# Editing a minibinder against a Bacteroidota helix-turn-helix regulator

The target is a helix-turn-helix transcriptional regulator from Bacteroidota.

Target sequence: MKNITDKDILKQYISKELSDWKVQADYYELNKDWLDKSAMIAIKILSTLRSLSLTQKELAESIGVTPQYINKVVKGQENLSLETICKIERALGVTLIAVPAFETTQLNTQQNRLSV

Starting binder: DLSSEEKVVLLNRHLSELSHPIEQIKKKAKKAGGAVVIRLKIGESEVEVEATPDMDELEIARKIFEAFLSQ

All structures and outcomes here are computed predictions, and none has been checked by experiment.

## 1. L11->I and I22->L

Within the binder, L11->I and I22->L sharply decrease predicted affinity. In the starting design, our first template, L11 rests against target Y13 and I22 against target W21. Both edits merely move a side-chain branch, yet the variant cannot be placed reliably, so contacts offer no explanation.

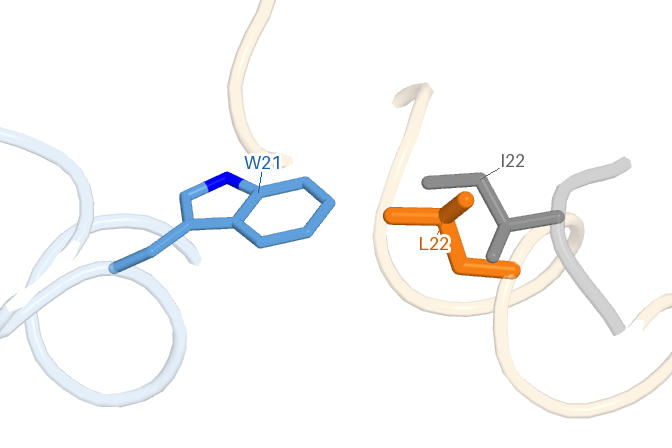
I22->L beside target W21, with the old side chain gray, the new one orange and target residues blue. The close-ups each come from a single predicted structure, whose polar contacts are dashed; only those that persist from model to model count as bonds in the text.

## 2. R13->N, S16->Y and L18->F

Under R13->N, S16->Y and L18->F, modelled binding is much worse. N13 reduces the salt bridge with target D36 to a hydrogen bond and leaves target Y28. Y16 spreads over target A25, Y28, E29 and K32, but F18 only grazes target W21. Lost contact with that tryptophan may contribute.

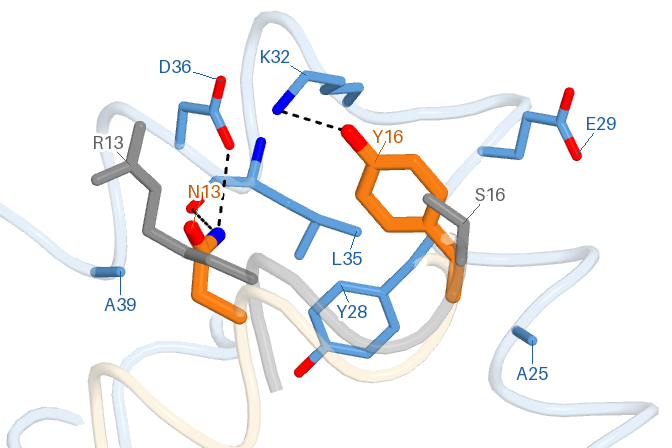
R13->N and S16->Y with target A25, Y28, E29, K32, D36 and A39.

## 3. L10->F, L58->I and F65->W

For the L10->F, L58->I and F65->W variant, predicted affinity declines steeply. The template's L10 meets target I43, L58 meets target L18, and F65 lies among target Y13, I14, L18 and W21. Larger rings might crowd these patches, but there is no dependable pose to check.

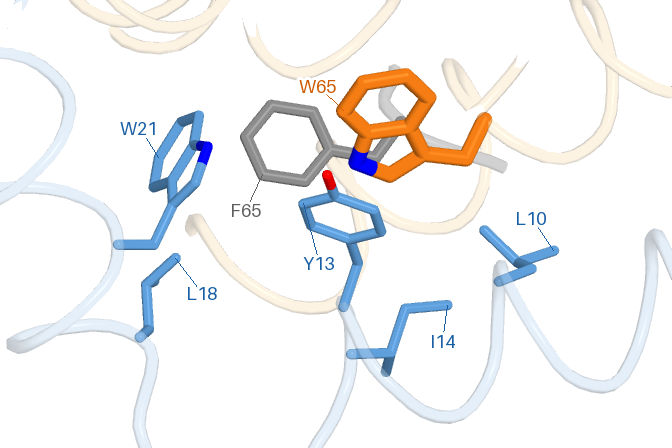
F65->W among target L10, Y13, I14, L18 and W21.

## 4. E6->K, N12->T and E66->D

Once E6->K, N12->T and E66->D are in, expected affinity is far lower. E6 forms a salt bridge with target R50, N12 hydrogen-bonds to target Y13, and E66 is peripheral. Lysine near R50 could turn attraction into repulsion, although the variant's placement is too uncertain to tell.

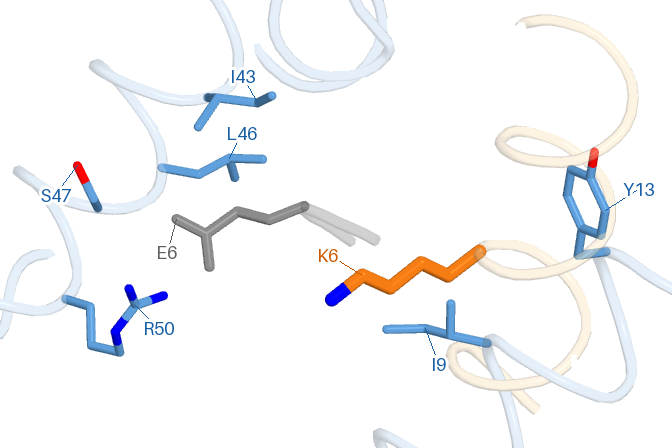
E6->K, overlaid on the template's pose, near target I43, L46, S47 and R50.

## 5. R13->K and F65->L

R13->K with F65->L greatly weakens predicted binding. K13 keeps the salt bridge to target D36 but sits close to the like-charged target K32. L65 still touches target I14 and L18 while losing Y13 and W21. Either repulsion or the missing aromatic ring could be responsible.

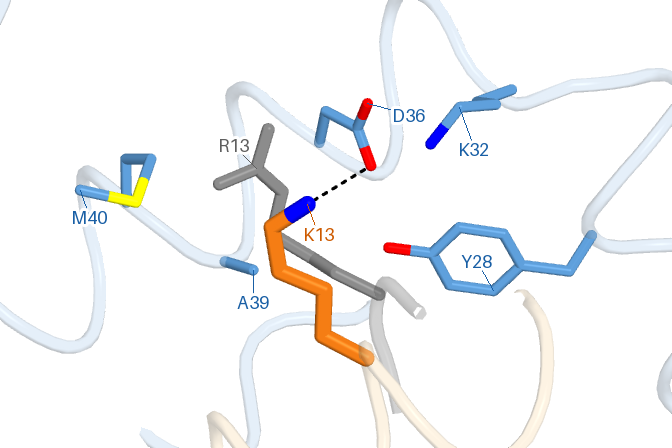
R13->K with target Y28, K32, D36, A39 and M40.

## 6. N12->H and L58->D

The N12->H and L58->D variant is predicted to gain affinity, and it becomes the template. Position 12 leaves target Y13 and, as histidine, hydrogen-bonds to target Q24 and Q77. D58 trades a nonpolar contact with target L18 for a hydrogen bond to target W21, whose ring NH suits a carboxylate.

Binder R62 and L69 also reach target I14, and E66 reaches target K11. Well-matched polar partners plausibly help, but the two edits share the credit.

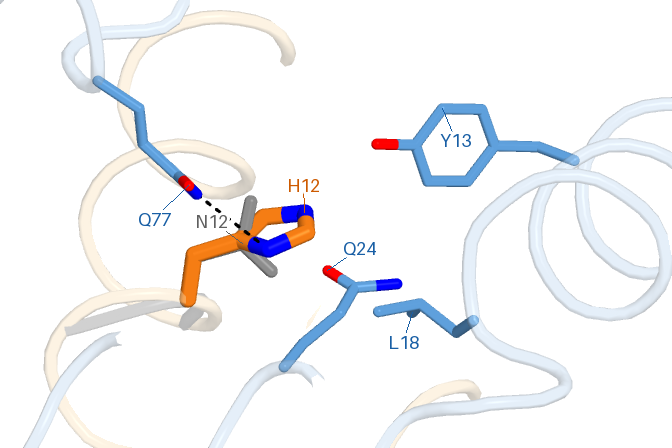
N12->H with target Y13, L18, Q24 and Q77.

## 7. D1->Y, L11->Y and R13->N

Together, D1->Y, L11->Y and R13->N cut predicted affinity heavily. Neither tyrosine finds a firm partner, and N13 gives up target Y28 and D36, touching only A39. Binder H12 also loses its bond to target Q24, and F65 leaves target W21. Asparagine may be too short for this site.

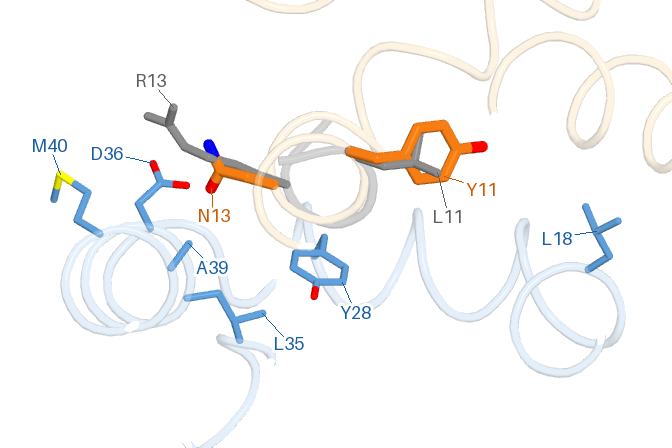
R13->N and L11->Y with target L18, Y28, D36, A39 and M40.

## 8. H12->Q, R13->M and S16->P

Under H12->Q, R13->M and S16->P, modelled binding is essentially unaffected, and the template stays. Q12 keeps the hydrogen bond to target Q24 but not Q77. M13 lies along target Y28, D36, A39 and M40 without a salt bridge. P16 covers target A25, Y28 and E29 without serine's hydrogen bond. New nonpolar contact may offset the lost polar bonds.

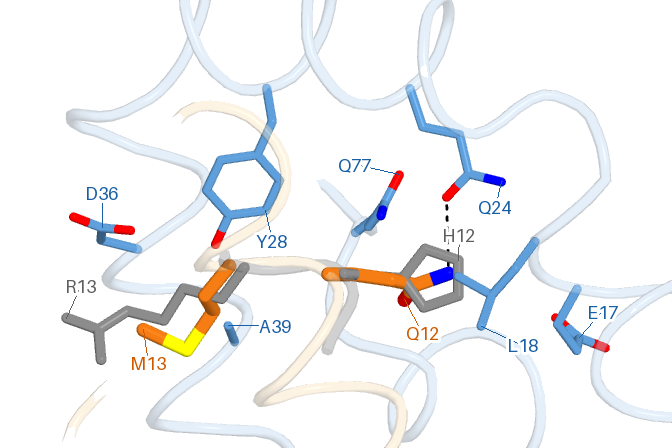
R13->M and H12->Q with target L18, Q24, Y28, D36, A39 and Q77.

## 9. I22->V and A61->F

For the I22->V and A61->F variant, computed affinity falls a long way. V22 still meets target W21. F61 keeps alanine's contact with W21 and adds target L18, but binder F65 loses W21. The added ring may disturb the fit around the tryptophan.

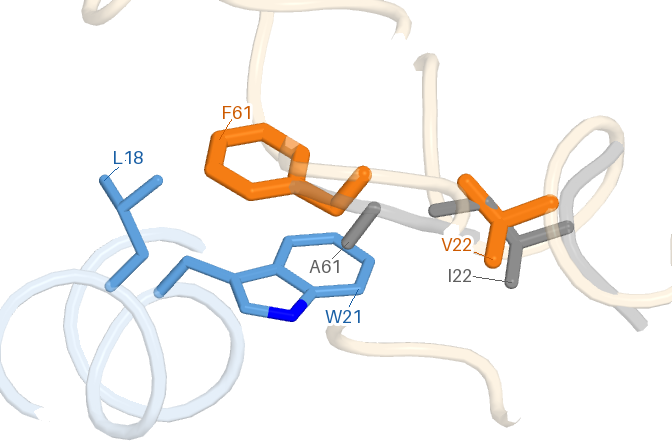
A61->F and I22->V beside target L18 and W21.

## 10. S4->L, E57->D and A61->L

With S4->L, E57->D and A61->L in place, expected affinity is much lower. L4 loses serine's contact with target I4, while D57 preserves the salt bridge to target K22. L61 touches target W21, and again binder F65 no longer does, suggesting little spare room at position 61.

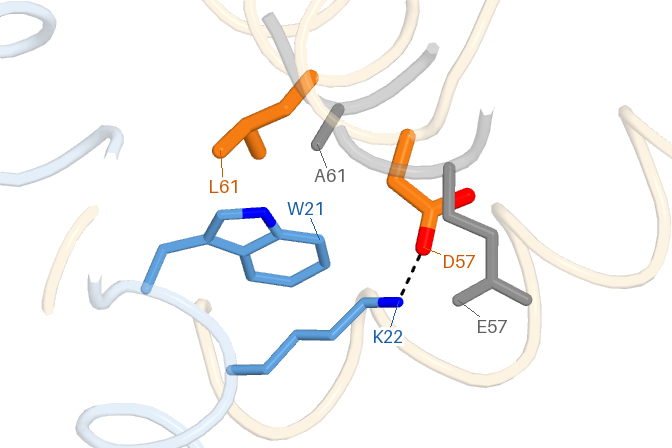
E57->D and A61->L beside target W21 and K22.

## 11. S4->Y, E6->T and L15->Y

S4->Y, E6->T and L15->Y weaken predicted binding substantially. Y4 shifts from target I4 to I9, L10 and Y13, and Y15 extends from target A25 to E17, W21 and Q24. However, T6 loses the salt bridge to target R50, and the bonds from H12 to target Q24 and D58 to target W21 disappear. The extra contact apparently cannot compensate.

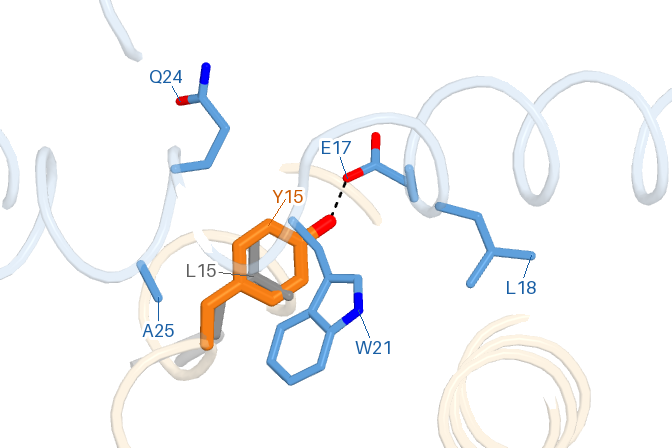
L15->Y with target E17, L18, W21, Q24 and A25.

## 12. V9->Y, H12->V and L15->M

The V9->Y, H12->V and L15->M variant is predicted to lose considerable affinity, and its pose is unresolved. The template's V9 nestles against target A39, I43 and K75, where tyrosine may not fit. Valine cannot make H12's hydrogen bonds, and what M15 does at L15's spot by target A25 is unknown.

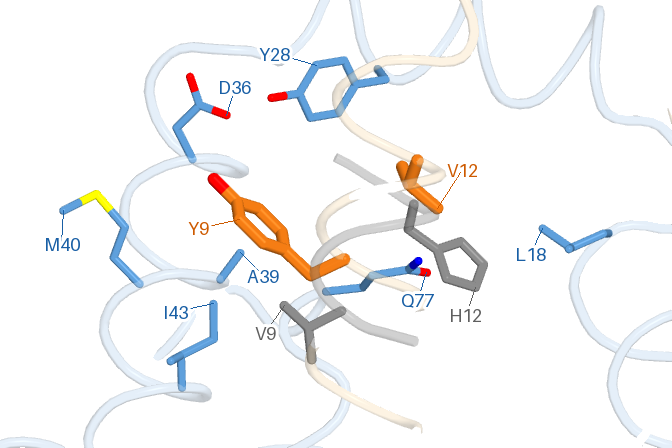
V9->Y and H12->V with target L18, Y28, A39, I43 and Q77.

## 13. E6->V, S19->N and L69->A

The combination of E6->V, S19->N and L69->A decreases predicted affinity. V6 touches target I43 and L46 but cannot pair with R50. N19 makes firmer contact with target W21. A69 retains target L10 while losing I4, Y13 and I14. The missing salt bridge and reduced nonpolar cover are both plausible costs.

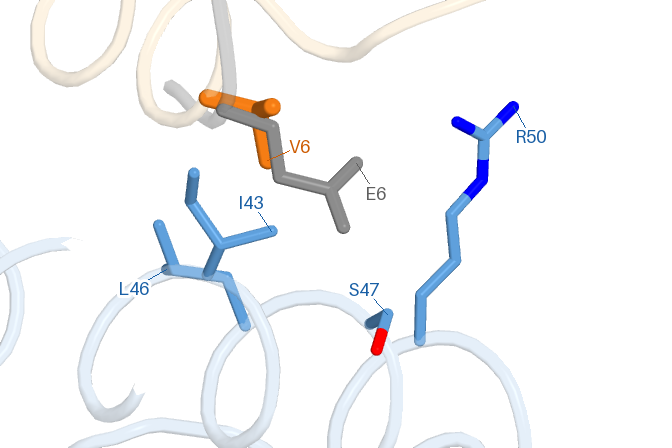
E6->V with target I43, L46, S47 and R50.

## 14. V8->E, L10->F and L69->E

Under V8->E, L10->F and L69->E, modelled binding is far worse, with no trustworthy placement. In the template, V8 touches target Y13, L10 touches target I43, and L69 covers target I4, L10, Y13 and I14. Burying glutamates against such surfaces is generally costly, and F10 may add crowding.

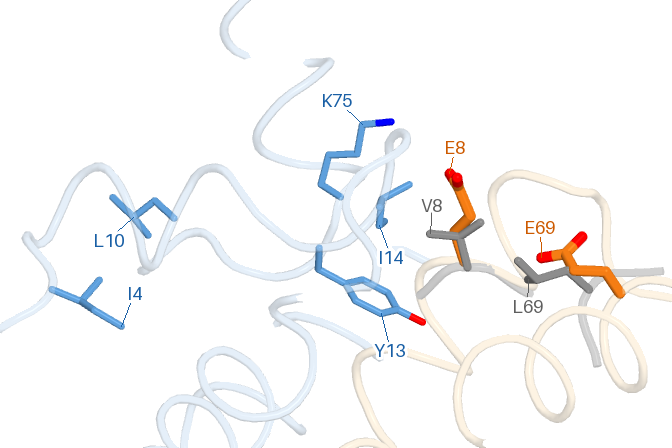
L69->E and V8->E with target I4, L10, Y13, I14 and K75.

## 15. E5->R, L10->I and F65->L

For E5->R, L10->I and F65->L, predicted affinity declines markedly. R5 stays on target L46 but loses the hydrogen bond to Q56 and meets the positively charged K75. I10 keeps target I43. L65 again misses target W21, which points toward a need for phenylalanine's reach.

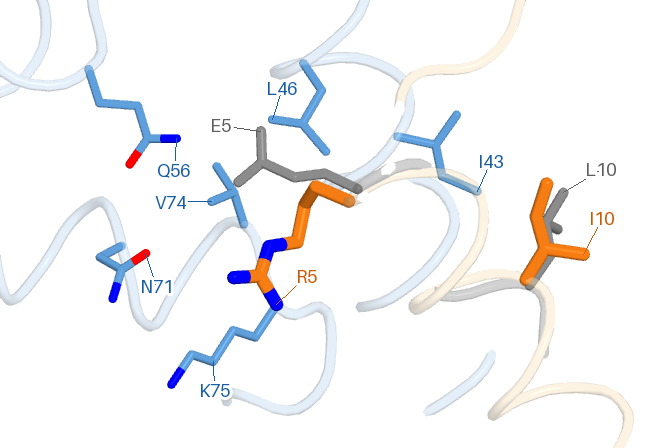
E5->R and L10->I with target I43, L46, Q56 and K75.

## 16. E5->F and F65->I

Once E5->F and F65->I are introduced, expected affinity is far lower. F5 touches target L46 but cannot hydrogen-bond to Q56. I65 retains target I14 and L18 and loses W21. The same losses accompany the previous variant, so their separate costs remain unknown.

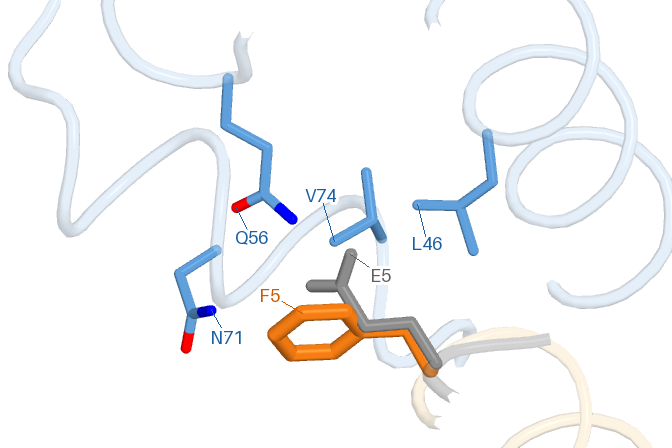
E5->F with target L46, Q56, N71 and V74.

## 17. R13->M, S16->P and I22->V

R13->M, S16->P and I22->V strengthen predicted binding, giving a new template. M13 exchanges the salt bridge to target D36 for nonpolar contact with target A39 while keeping Y28. P16 drops the hydrogen bond to target E29 and adds Y28, and V22 stays on target W21.

The face around Y28 seems to welcome nonpolar partners. Variant 8 shares M13 and P16 but has Q12 and I22, so keeping histidine, adding valine, or both may make the difference.

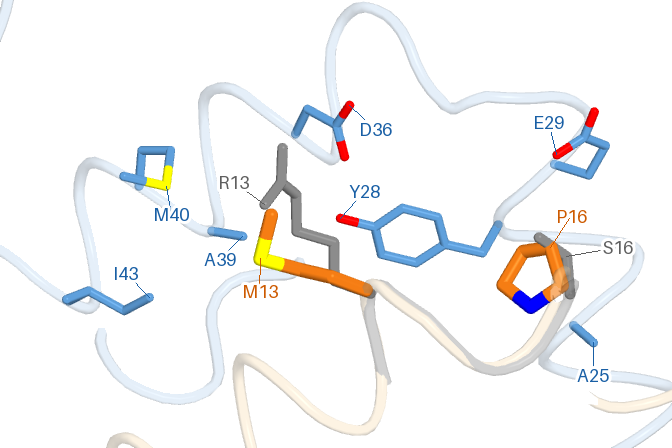
R13->M and S16->P with target A25, Y28, E29, D36 and A39.

## 18. T52->P, A61->F and S70->N

The T52->P, A61->F and S70->N variant is predicted to lose much affinity. Neither P52 nor N70 holds a target contact. F61 again adds target L18 to W21, while H12 loses target Q77, P16 loses target A25 and R62 loses target I14. Bulk at 61 may be shifting the whole binder.

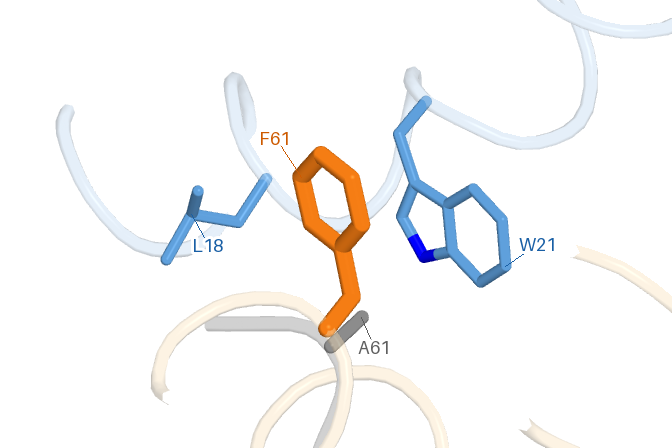
A61->F beside target L18 and W21.

## 19. E5->K, E6->V and V22->L

Within the binder, E5->K, E6->V and V22->L greatly decrease predicted affinity. They remove the glutamates that pair with target Q56 and R50 and enlarge the residue against target W21. As in variant 1, which also carries L22, no reliable pose emerges, so the cause is uncertain.

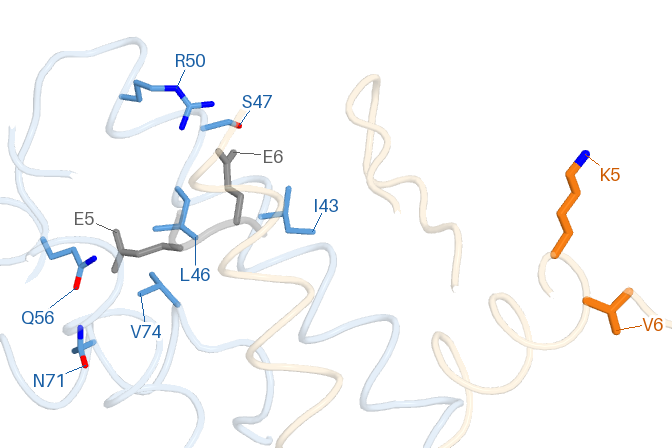
E6->V and E5->K, overlaid on the template's pose, near target L46, R50 and Q56.

## The resulting design

Variant 17 is the best overall, carrying N12->H, R13->M, S16->P, I22->V and L58->D. Its interface is confidently modelled, and it is predicted to bind far better than the start.

Final binder: DLSSEEKVVLLHMHLPELSHPVEQIKKKAKKAGGAVVIRLKIGESEVEVEATPDMDEDEIARKIFEAFLSQ

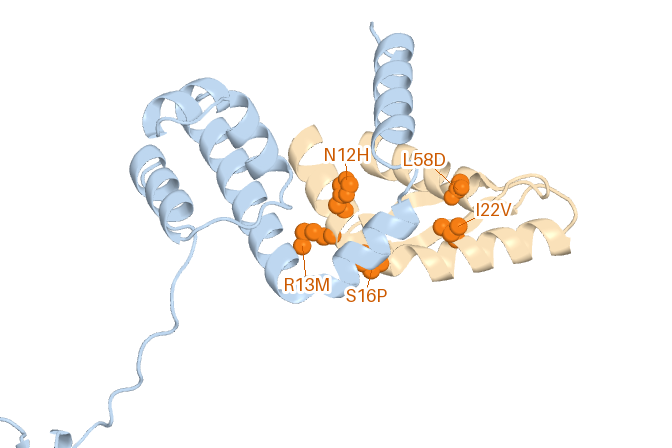
The final complex, with the target pale blue, the binder pale orange and side chains that differ from the start as orange spheres.

## What this target wants

Every variant combines edits, so these preferences are inferences. Around target W21, the predictions favor a close fit from the binder's two helices: phenylalanine at 65, a small alanine at 61, valine or isoleucine at 22, and aspartate at 58 for a hydrogen bond. Binder L69 covers target L10 and I14 nearby, and an acid at 57 pairs with target K22.

Along the binder's first helix, they favor glutamates at 5 and 6 for target Q56 and R50, compact nonpolar V9 and L10 against target I43, and histidine at 12 for target Q24 and Q77. Methionine at 13 and proline at 16 suit the face around target Y28, where the salt bridge to D36 appears dispensable.

The predictions argue against bulk at binder position 61, replacing F65 or either glutamate at 5 and 6, large rings at 9 or 10, asparagine at 13, leucine at 22, and shrinking or charging L69. Added contacts look like a poor trade when they displace the existing ones.